Substitutions in a minibinder against a Rhodobacterales two-component response regulator

The binder covers a surface of this response regulator formed by a short strand, two helices and the adjoining loops. The surface is largely nonpolar, with exposed backbone groups and a few polar side chains available for hydrogen bonding. All structures and outcomes described here are computed predictions, unverified by measurement.

Target sequence: MLQETTLKSSMTENGSLSGTVVIVEDDRVIAEDLRSMCEEAGMRVLELIGRPHKAAERIAALSPSHVLMDIQLGGREDGVDIALNVRRTDARAKVIFVTASADERNMARIMKNGPLPVLVKPISEGQLRAALAG

Starting binder, 73 residues: PTEREKAEELARVVEALMEKYKDDEGIYSWLVVMLQYIIDGKVEIAVFQGKYLAPHLKPESRARLEAALRLFD

This is the structural model for those sequences.
Amino acid sequence: MLQETTLKSSMTENGSLSGTVVIVEDDRVIAEDLRSMCEEAGMRVLELIGRPHKAAERIAALSPSHVLMDIQLGGREDGVDIALNVRRTDARAKVIFVTASADERNMARIMKNGPLPVLVKPISEGQLRAALAG
Amino acid sequence: PTEREKAEELARVVEALMEKYKDDEGIYSWLVVMLQYIIDGKVEIAVFQGKYLAPHLKPESRARLEAALRLFD
Repeated sequence: MLQETTLKSSMTENGSLSGTVVIVEDDRVIAEDLRSMCEEAGMRVLELIGRPHKAAERIAALSPSHVLMDIQLGGREDGVDIALNVRRTDARAKVIFVTASADERNMARIMKNGPLPVLVKPISEGQLRAALAG
Repeated sequence: PTEREKAEELARVVEALMEKYKDDEGIYSWLVVMLQYIIDGKVEIAVFQGKYLAPHLKPESRARLEAALRLFD
């Protein structure tokens, strides 16, 4: 019974989470699905950002508690680069990476800058909730 | 051991490490996600993630995690 093991709790009494989220994802269908799951978990989604241009500045201005960051945003710039810029300006935002597939290079870059959680698409509600709560 | 037995062993190790690292937000978060993947029957993802986490653990914890991960080699 893995749910009976002690998990560090950050949930409200009704199992709802709290906090604010910015979602960085260039696929609008995936972004809306992520938004829906975050809202069902109790989070407030501040913005969906579809392009990497100035994403770090926008995130800093919104000052969310969490960022869901797609690693692959099209082109040369990726979500790990954006996350590094966000962490330099607001170290308190918890970044959770989302990816269609994990590859060795991206994992190495993520781990070099601290262990940040990574979710692999397709993402279930349970997986997202675990990453938001942890 | 069966695939189920290997997954259960990895889960036990992950749970023990969650308690040990409960005050290390980054490591704890990584472990929580690994456990959820095991619960969901997607242990291959947890194994992949664990390989990248292990070098960040204290030596005893690293050895314990790596031993559990090697069950899947």

The starting binder engages the target through its second and third helices. Helix 2 runs across target P115 to V120 and the helix bearing target Q127, A130 and A131. Helix 3 meets the strand and the helix bearing target E104, M107 and M111. Each step modifies the best design so far, and only improvements are carried forward.

Step 1. When it comes to S29G, predicted binding stays about where it was. In binder helix 2, S29 hydrogen-bonds to target K94 and the G134 backbone and rests against P117. Glycine only grazes P117 and G134, while binder H56 gains contact with target P115. The serine's hydrogen bonds appear dispensable, but the substitution is not kept.

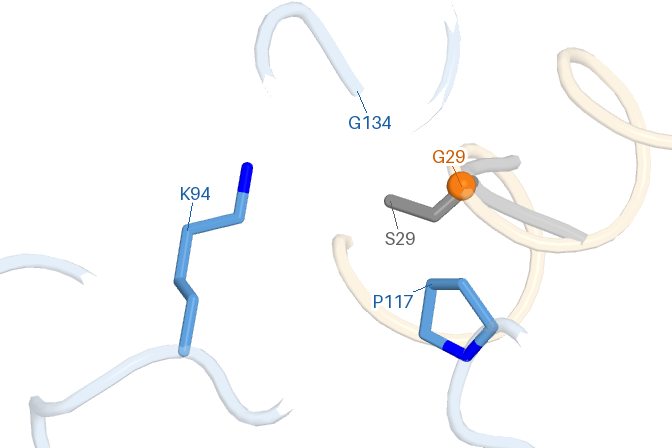
S29G beside target K94, P117 and G134, with the old side chain in gray, the new in orange and target residues in blue. Dashes in these pictures mark polar contacts in a single prediction; the description keeps to bonds found in a majority of the models.

Step 2. With Y37M, predicted affinity worsens sharply. Y37, in binder helix 2, hydrogen-bonds to the backbone of target V120 and lies against Q127. The variant cannot be placed reliably on the target. Methionine lacks both the ring and the hydroxyl, which together probably anchor the helix to the target strand.

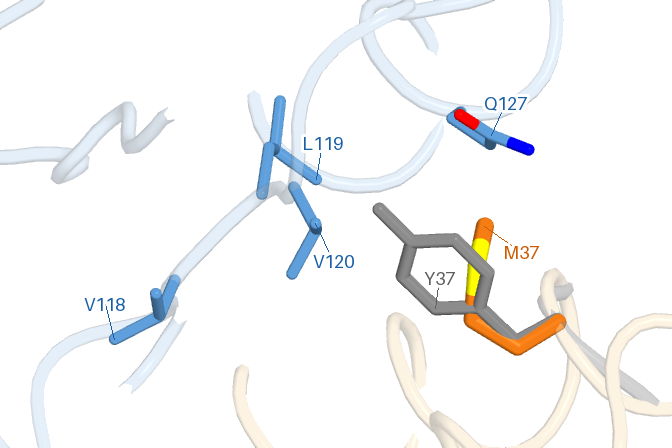
Y37M, overlaid on the earlier design's pose, with target V118, L119, V120 and Q127.

Step 3. Against the target, D40N is predicted to make a far worse binder. D40, in binder helix 2, hydrogen-bonds to target Q127, and with asparagine no dependable bound arrangement emerges. The two side chains are similar in size, so the carboxylate's charge or its pair of acceptor oxygens may be what matters.

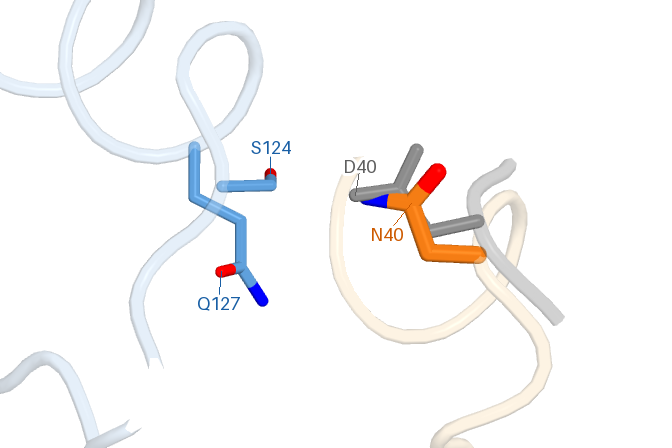
D40N with target S124 and Q127.

Step 4. Relative to the best design so far, W30M gives much better predicted binding. The tryptophan in binder helix 2 spreads over target M107, M111 and P115 through V118, whereas methionine keeps to M111, P115 and L116. Binder I27 and H56 now reach target P115, and binder F48 reaches target E104. A slimmer, flexible nonpolar side chain may let its neighbors settle closer. W30M is carried forward.

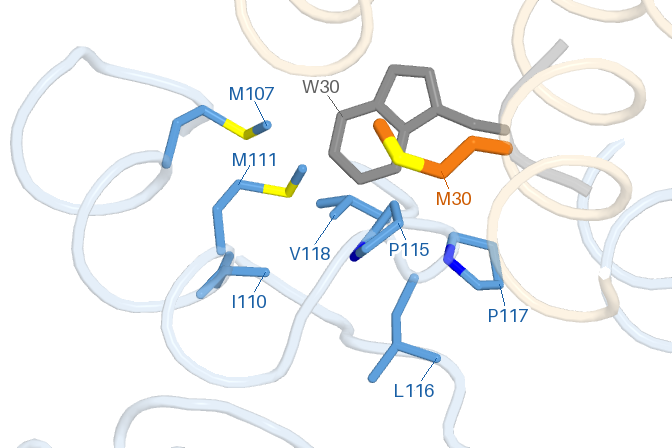
W30M among target M107, M111 and P115 through V118.

Step 5. As for G26M, modelled binding gets much worse. The glycine in binder helix 2 only brushes target P115, while methionine presses against K94, P115 and L116. Binder M30 gains target P117, but binder S29 loses its hydrogen bond to target G134 and binder H56 leaves target M111. The added bulk seems to disturb how the binder sits.

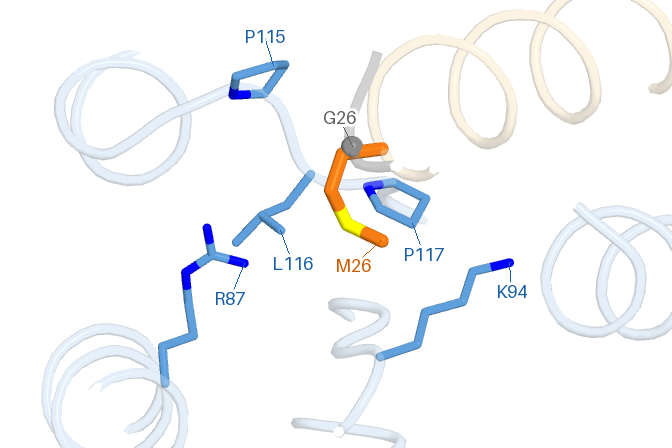
G26M near target K94, P115 and L116.

Step 6. With G26L, I27V and M30V together, computed affinity worsens. Within binder helix 2, L26 gains contact with target P115 while V27 nearly loses it, and V30 exchanges target M111 for P117. Binder I45 and L53 gain contact with target V120 and P115, respectively. Bulk at position 26 may again be costly, but its effect cannot be separated from the others.

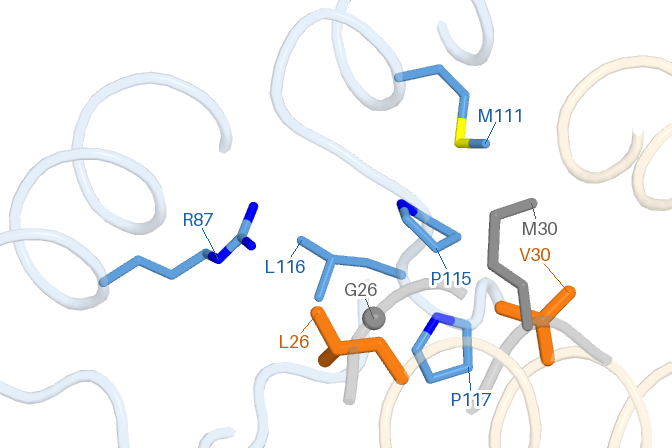
M30V and G26L with target M111, P115, L116 and P117.

Step 7. V33A makes for a much weaker binder in the prediction. V33, in binder helix 2, sits against target L119 and A131, where the strand meets a helix. The alanine variant has no well-defined position on the target, which suggests that valine's branched side chain fills a nonpolar space that a methyl group cannot.

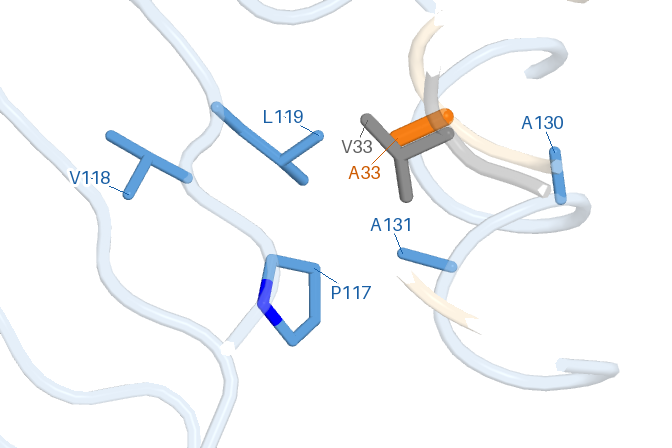
V33A facing target L119, A130 and A131.

Step 8. Compared with the best design so far, E25L, I27V and Y37L are predicted to weaken binding greatly. The original helix 2 residues touch target K94, P115, and V120 and Q127, respectively, and the variant's placement is too uncertain to assign contacts. Losing the tyrosine is a plausible cause given step 2, although the other substitutions may contribute.

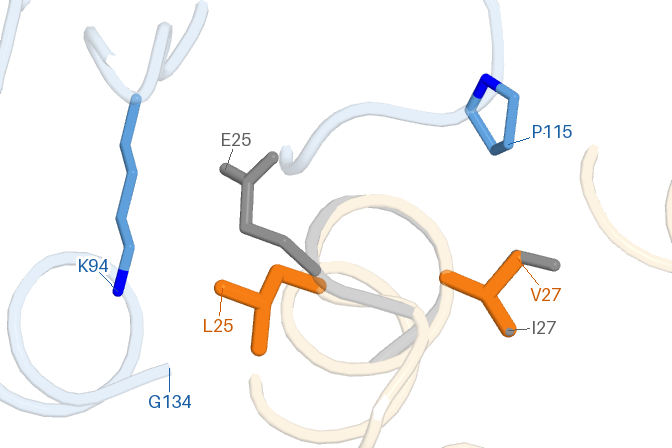
E25L and I27V, overlaid on the earlier design's pose, with target K94, P115 and G134.

Step 9. In the case of F48R, expected binding is essentially unchanged. The phenylalanine in binder helix 3 covers target A102, D103, E104 and M107, while arginine retains only A102. The ring's wider contact seems unnecessary, or perhaps a positive charge near the acidic target residues compensates. F48 stays.

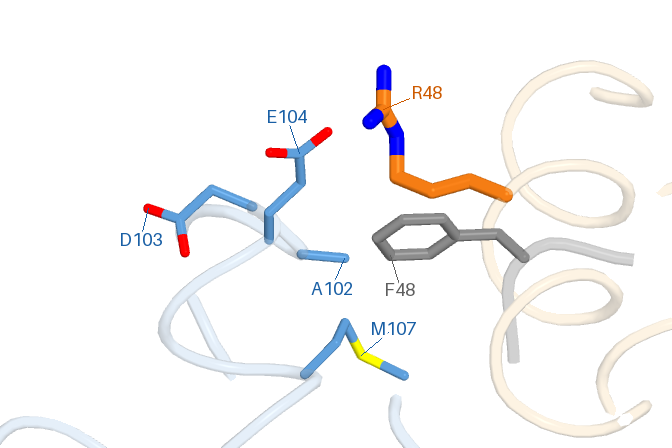
F48R beside target A102, D103, E104 and M107.

Step 10. With K42Q, predicted affinity improves. Lysine in this binder loop scarcely meets target Q127, whereas glutamine hydrogen-bonds to it, and binder L53 gains contact with target P115. A neutral amide can both donate and accept hydrogen bonds, which probably suits the target glutamine. K42Q is carried forward with W30M.

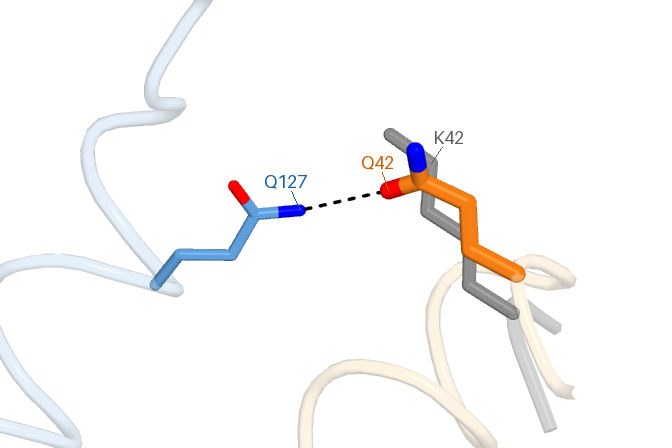
K42Q with target Q127.

Step 11. Against the target, V32I, Y52H and L53I are expected to make a worse binder. In helix 2, I32 keeps the contact with target A130. In helix 3, H52 stays against target M107, adds M111 and hydrogen-bonds to E104, which tyrosine simply touches. Binder positions 53 and 27 both lose target P115, and binder E25 loses target K94. These losses may outweigh the new bond, though no single substitution can be blamed.

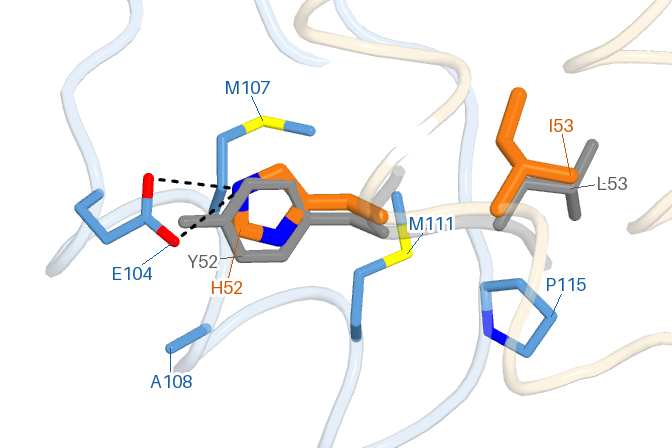
Y52H and L53I with target E104, M107, M111 and P115.

Step 12. Set against the best design so far, S29F, F48L and L53W give far poorer computed binding. Beforehand, binder S29 touches target P117, binder F48 the patch around target E104, and binder L53 target P115. Afterward, no convincing complex forms in the model. Large rings at positions 29 and 53 may crowd the target's proline-containing loop, but neither is tested alone.

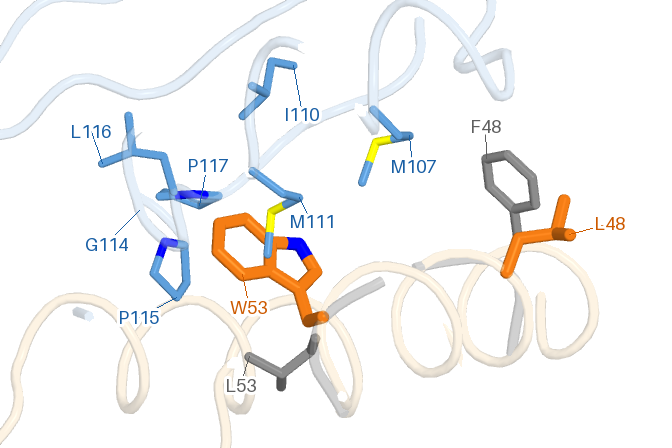
F48L and L53W, overlaid on the earlier design's pose, with target M107, M111, P115 and P117.

Step 13. When it comes to S29H, V32W and Q36L, predicted binding gets far worse. In binder helix 2, H29 and W32 add hydrogen bonds to the backbone of target A131 and A130, and W32 and L36 reach target L7 near the amino terminus. Meanwhile, binder I27, Y28 and V33 lose target P115, G134 and L119, respectively. The new contacts apparently come at the expense of the fit at the main site.

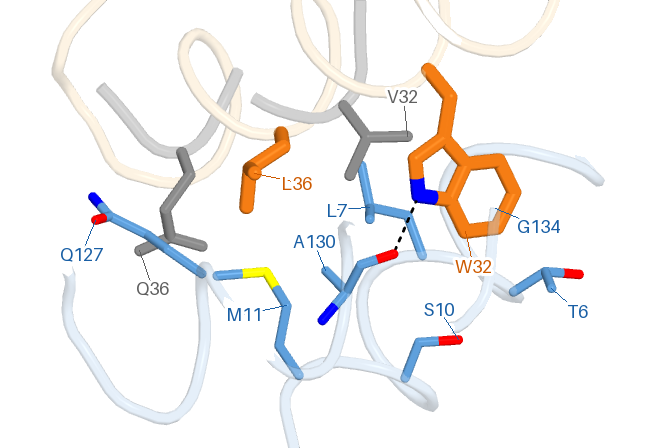
Q36L and V32W with target T6, L7, Q127, A130 and G134.

Step 14. With I45A, modelled affinity declines. At this stage I45, in binder helix 3, only skims target V120, and alanine makes no lasting contact. Binder E25 also loses target K94, and binder F48 loses target E104. The direct contact explains little, so isoleucine may help by supporting its neighbors.

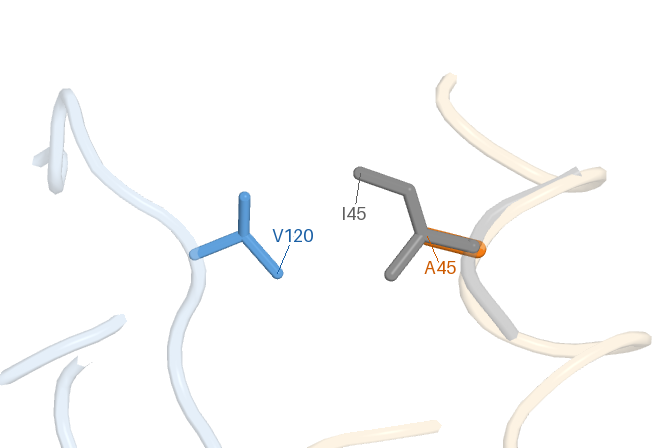
I45A opposite target V120.

Step 15. D23E makes for a binder of about the same predicted strength. The aspartate lies in a binder loop without persistent target contact. Glutamate just reaches target K8, while binder E25 loses target K94. A change that preserves charge at the rim seems to matter little, and D23 is retained.

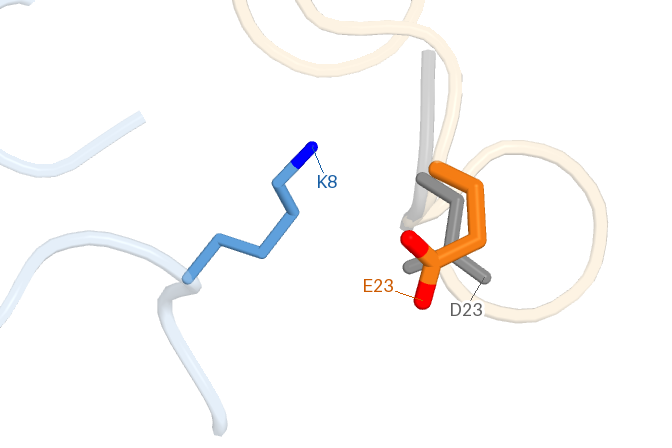
D23E near target K8.

Step 16. Relative to the best design so far, Y37E lowers predicted affinity. Glutamate still lies against target Q127 but loses the hydrogen bond to the V120 backbone. Binder D40 gains a bond to target S124 and binder I45 closes on target V120, while binder L53 leaves target P115. Like methionine and leucine, glutamate presumably cannot reproduce the tyrosine's link to the strand.

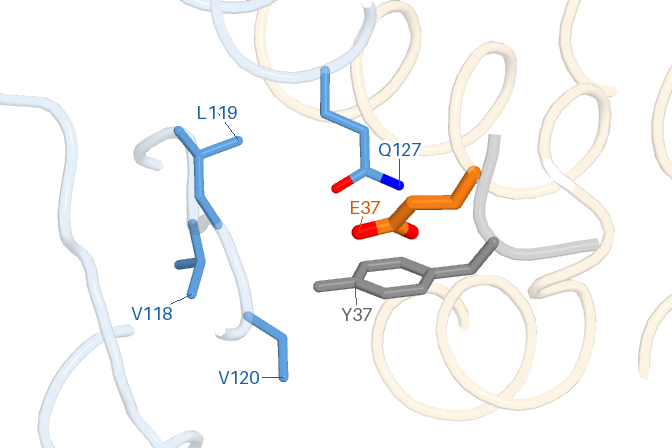
Y37E with target V118, L119, V120 and Q127.

Step 17. As for V13T, V32P and Y52F, predicted binding gets better. Position 13, in binder helix 1, has no stable target contact either way, and P32 touches target A130 as valine does. F52 adds target A108 and M111 to E104 and M107. Binder V33 and I45 gain target A130 and V120, while binder E25 and I27 lose target K94 and P115. Removing the hydroxyl may fit the ring better to this mostly nonpolar patch, but its contribution is not isolated. All three substitutions are carried forward.

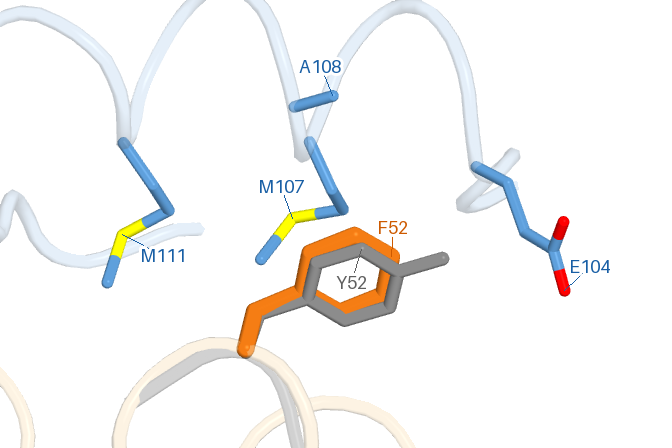
Y52F against target E104, M107, A108 and M111.

Step 18. With H56F, computed affinity is roughly maintained. The histidine in binder helix 3 contacts target M111 and P115 and hydrogen-bonds to the M111 backbone. Phenylalanine gives up that bond and covers M111, G114 and P115. Added nonpolar contact may offset the loss, and H56 stays.

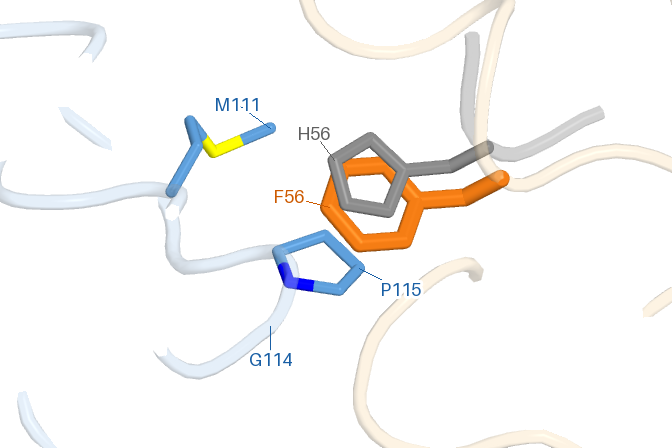
H56F beside target M111, G114 and P115.

The best design overall comes from step 17 and carries V13T, W30M, V32P, K42Q and Y52F. It is predicted to bind far better than the starting design, and its interface is modelled with confidence.

Final sequence: PTEREKAEELARTVEALMEKYKDDEGIYSMLPVMLQYIIDGQVEIAVFQGKFLAPHLKPESRARLEAALRLFD

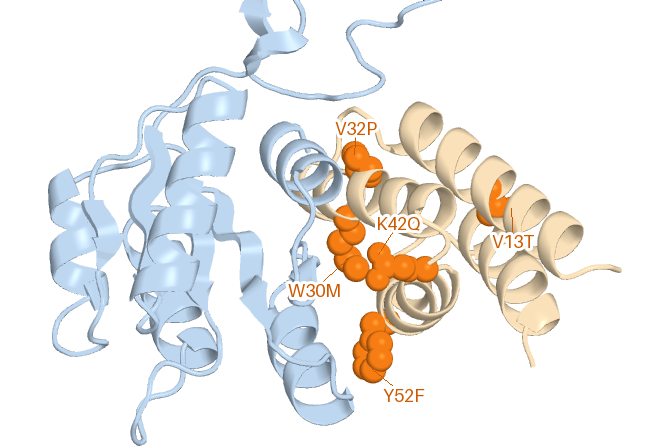
The whole final complex, with the target in pale blue, the binder in pale orange and side chains that differ from the start as orange spheres.

For this target, the predictions favor a binder that combines specific hydrogen bonds with closely fitted nonpolar side chains. On the polar side, they favor tyrosine at binder position 37 to reach the target V120 backbone, with aspartate at 40 and glutamine at 42 to engage target Q127. Binder Q49 also bonds to the strand, at target V118, though it is never varied.

On the nonpolar side, they favor valine at binder position 33 against target L119 and A131, methionine at 30 against target M111, P115 and L116, and isoleucine at 45 beside target V120. Phenylalanine at 52 and proline at 32 are supported only as a set with threonine at 13. There is more latitude at binder positions 23, 29, 48 and 56, which accept glutamate, glycine, arginine and phenylalanine, respectively, without clear gain or loss.

The predictions disfavor replacing binder Y37 or D40, trimming V33 or I45 to alanine, and adding bulk at G26. Combinations that place large rings at binder positions 29, 32 or 53 also fare poorly. Extra contact at a single position is a weak guide, and the predictions tend to favor side chains that let both binder helices stay seated on the target.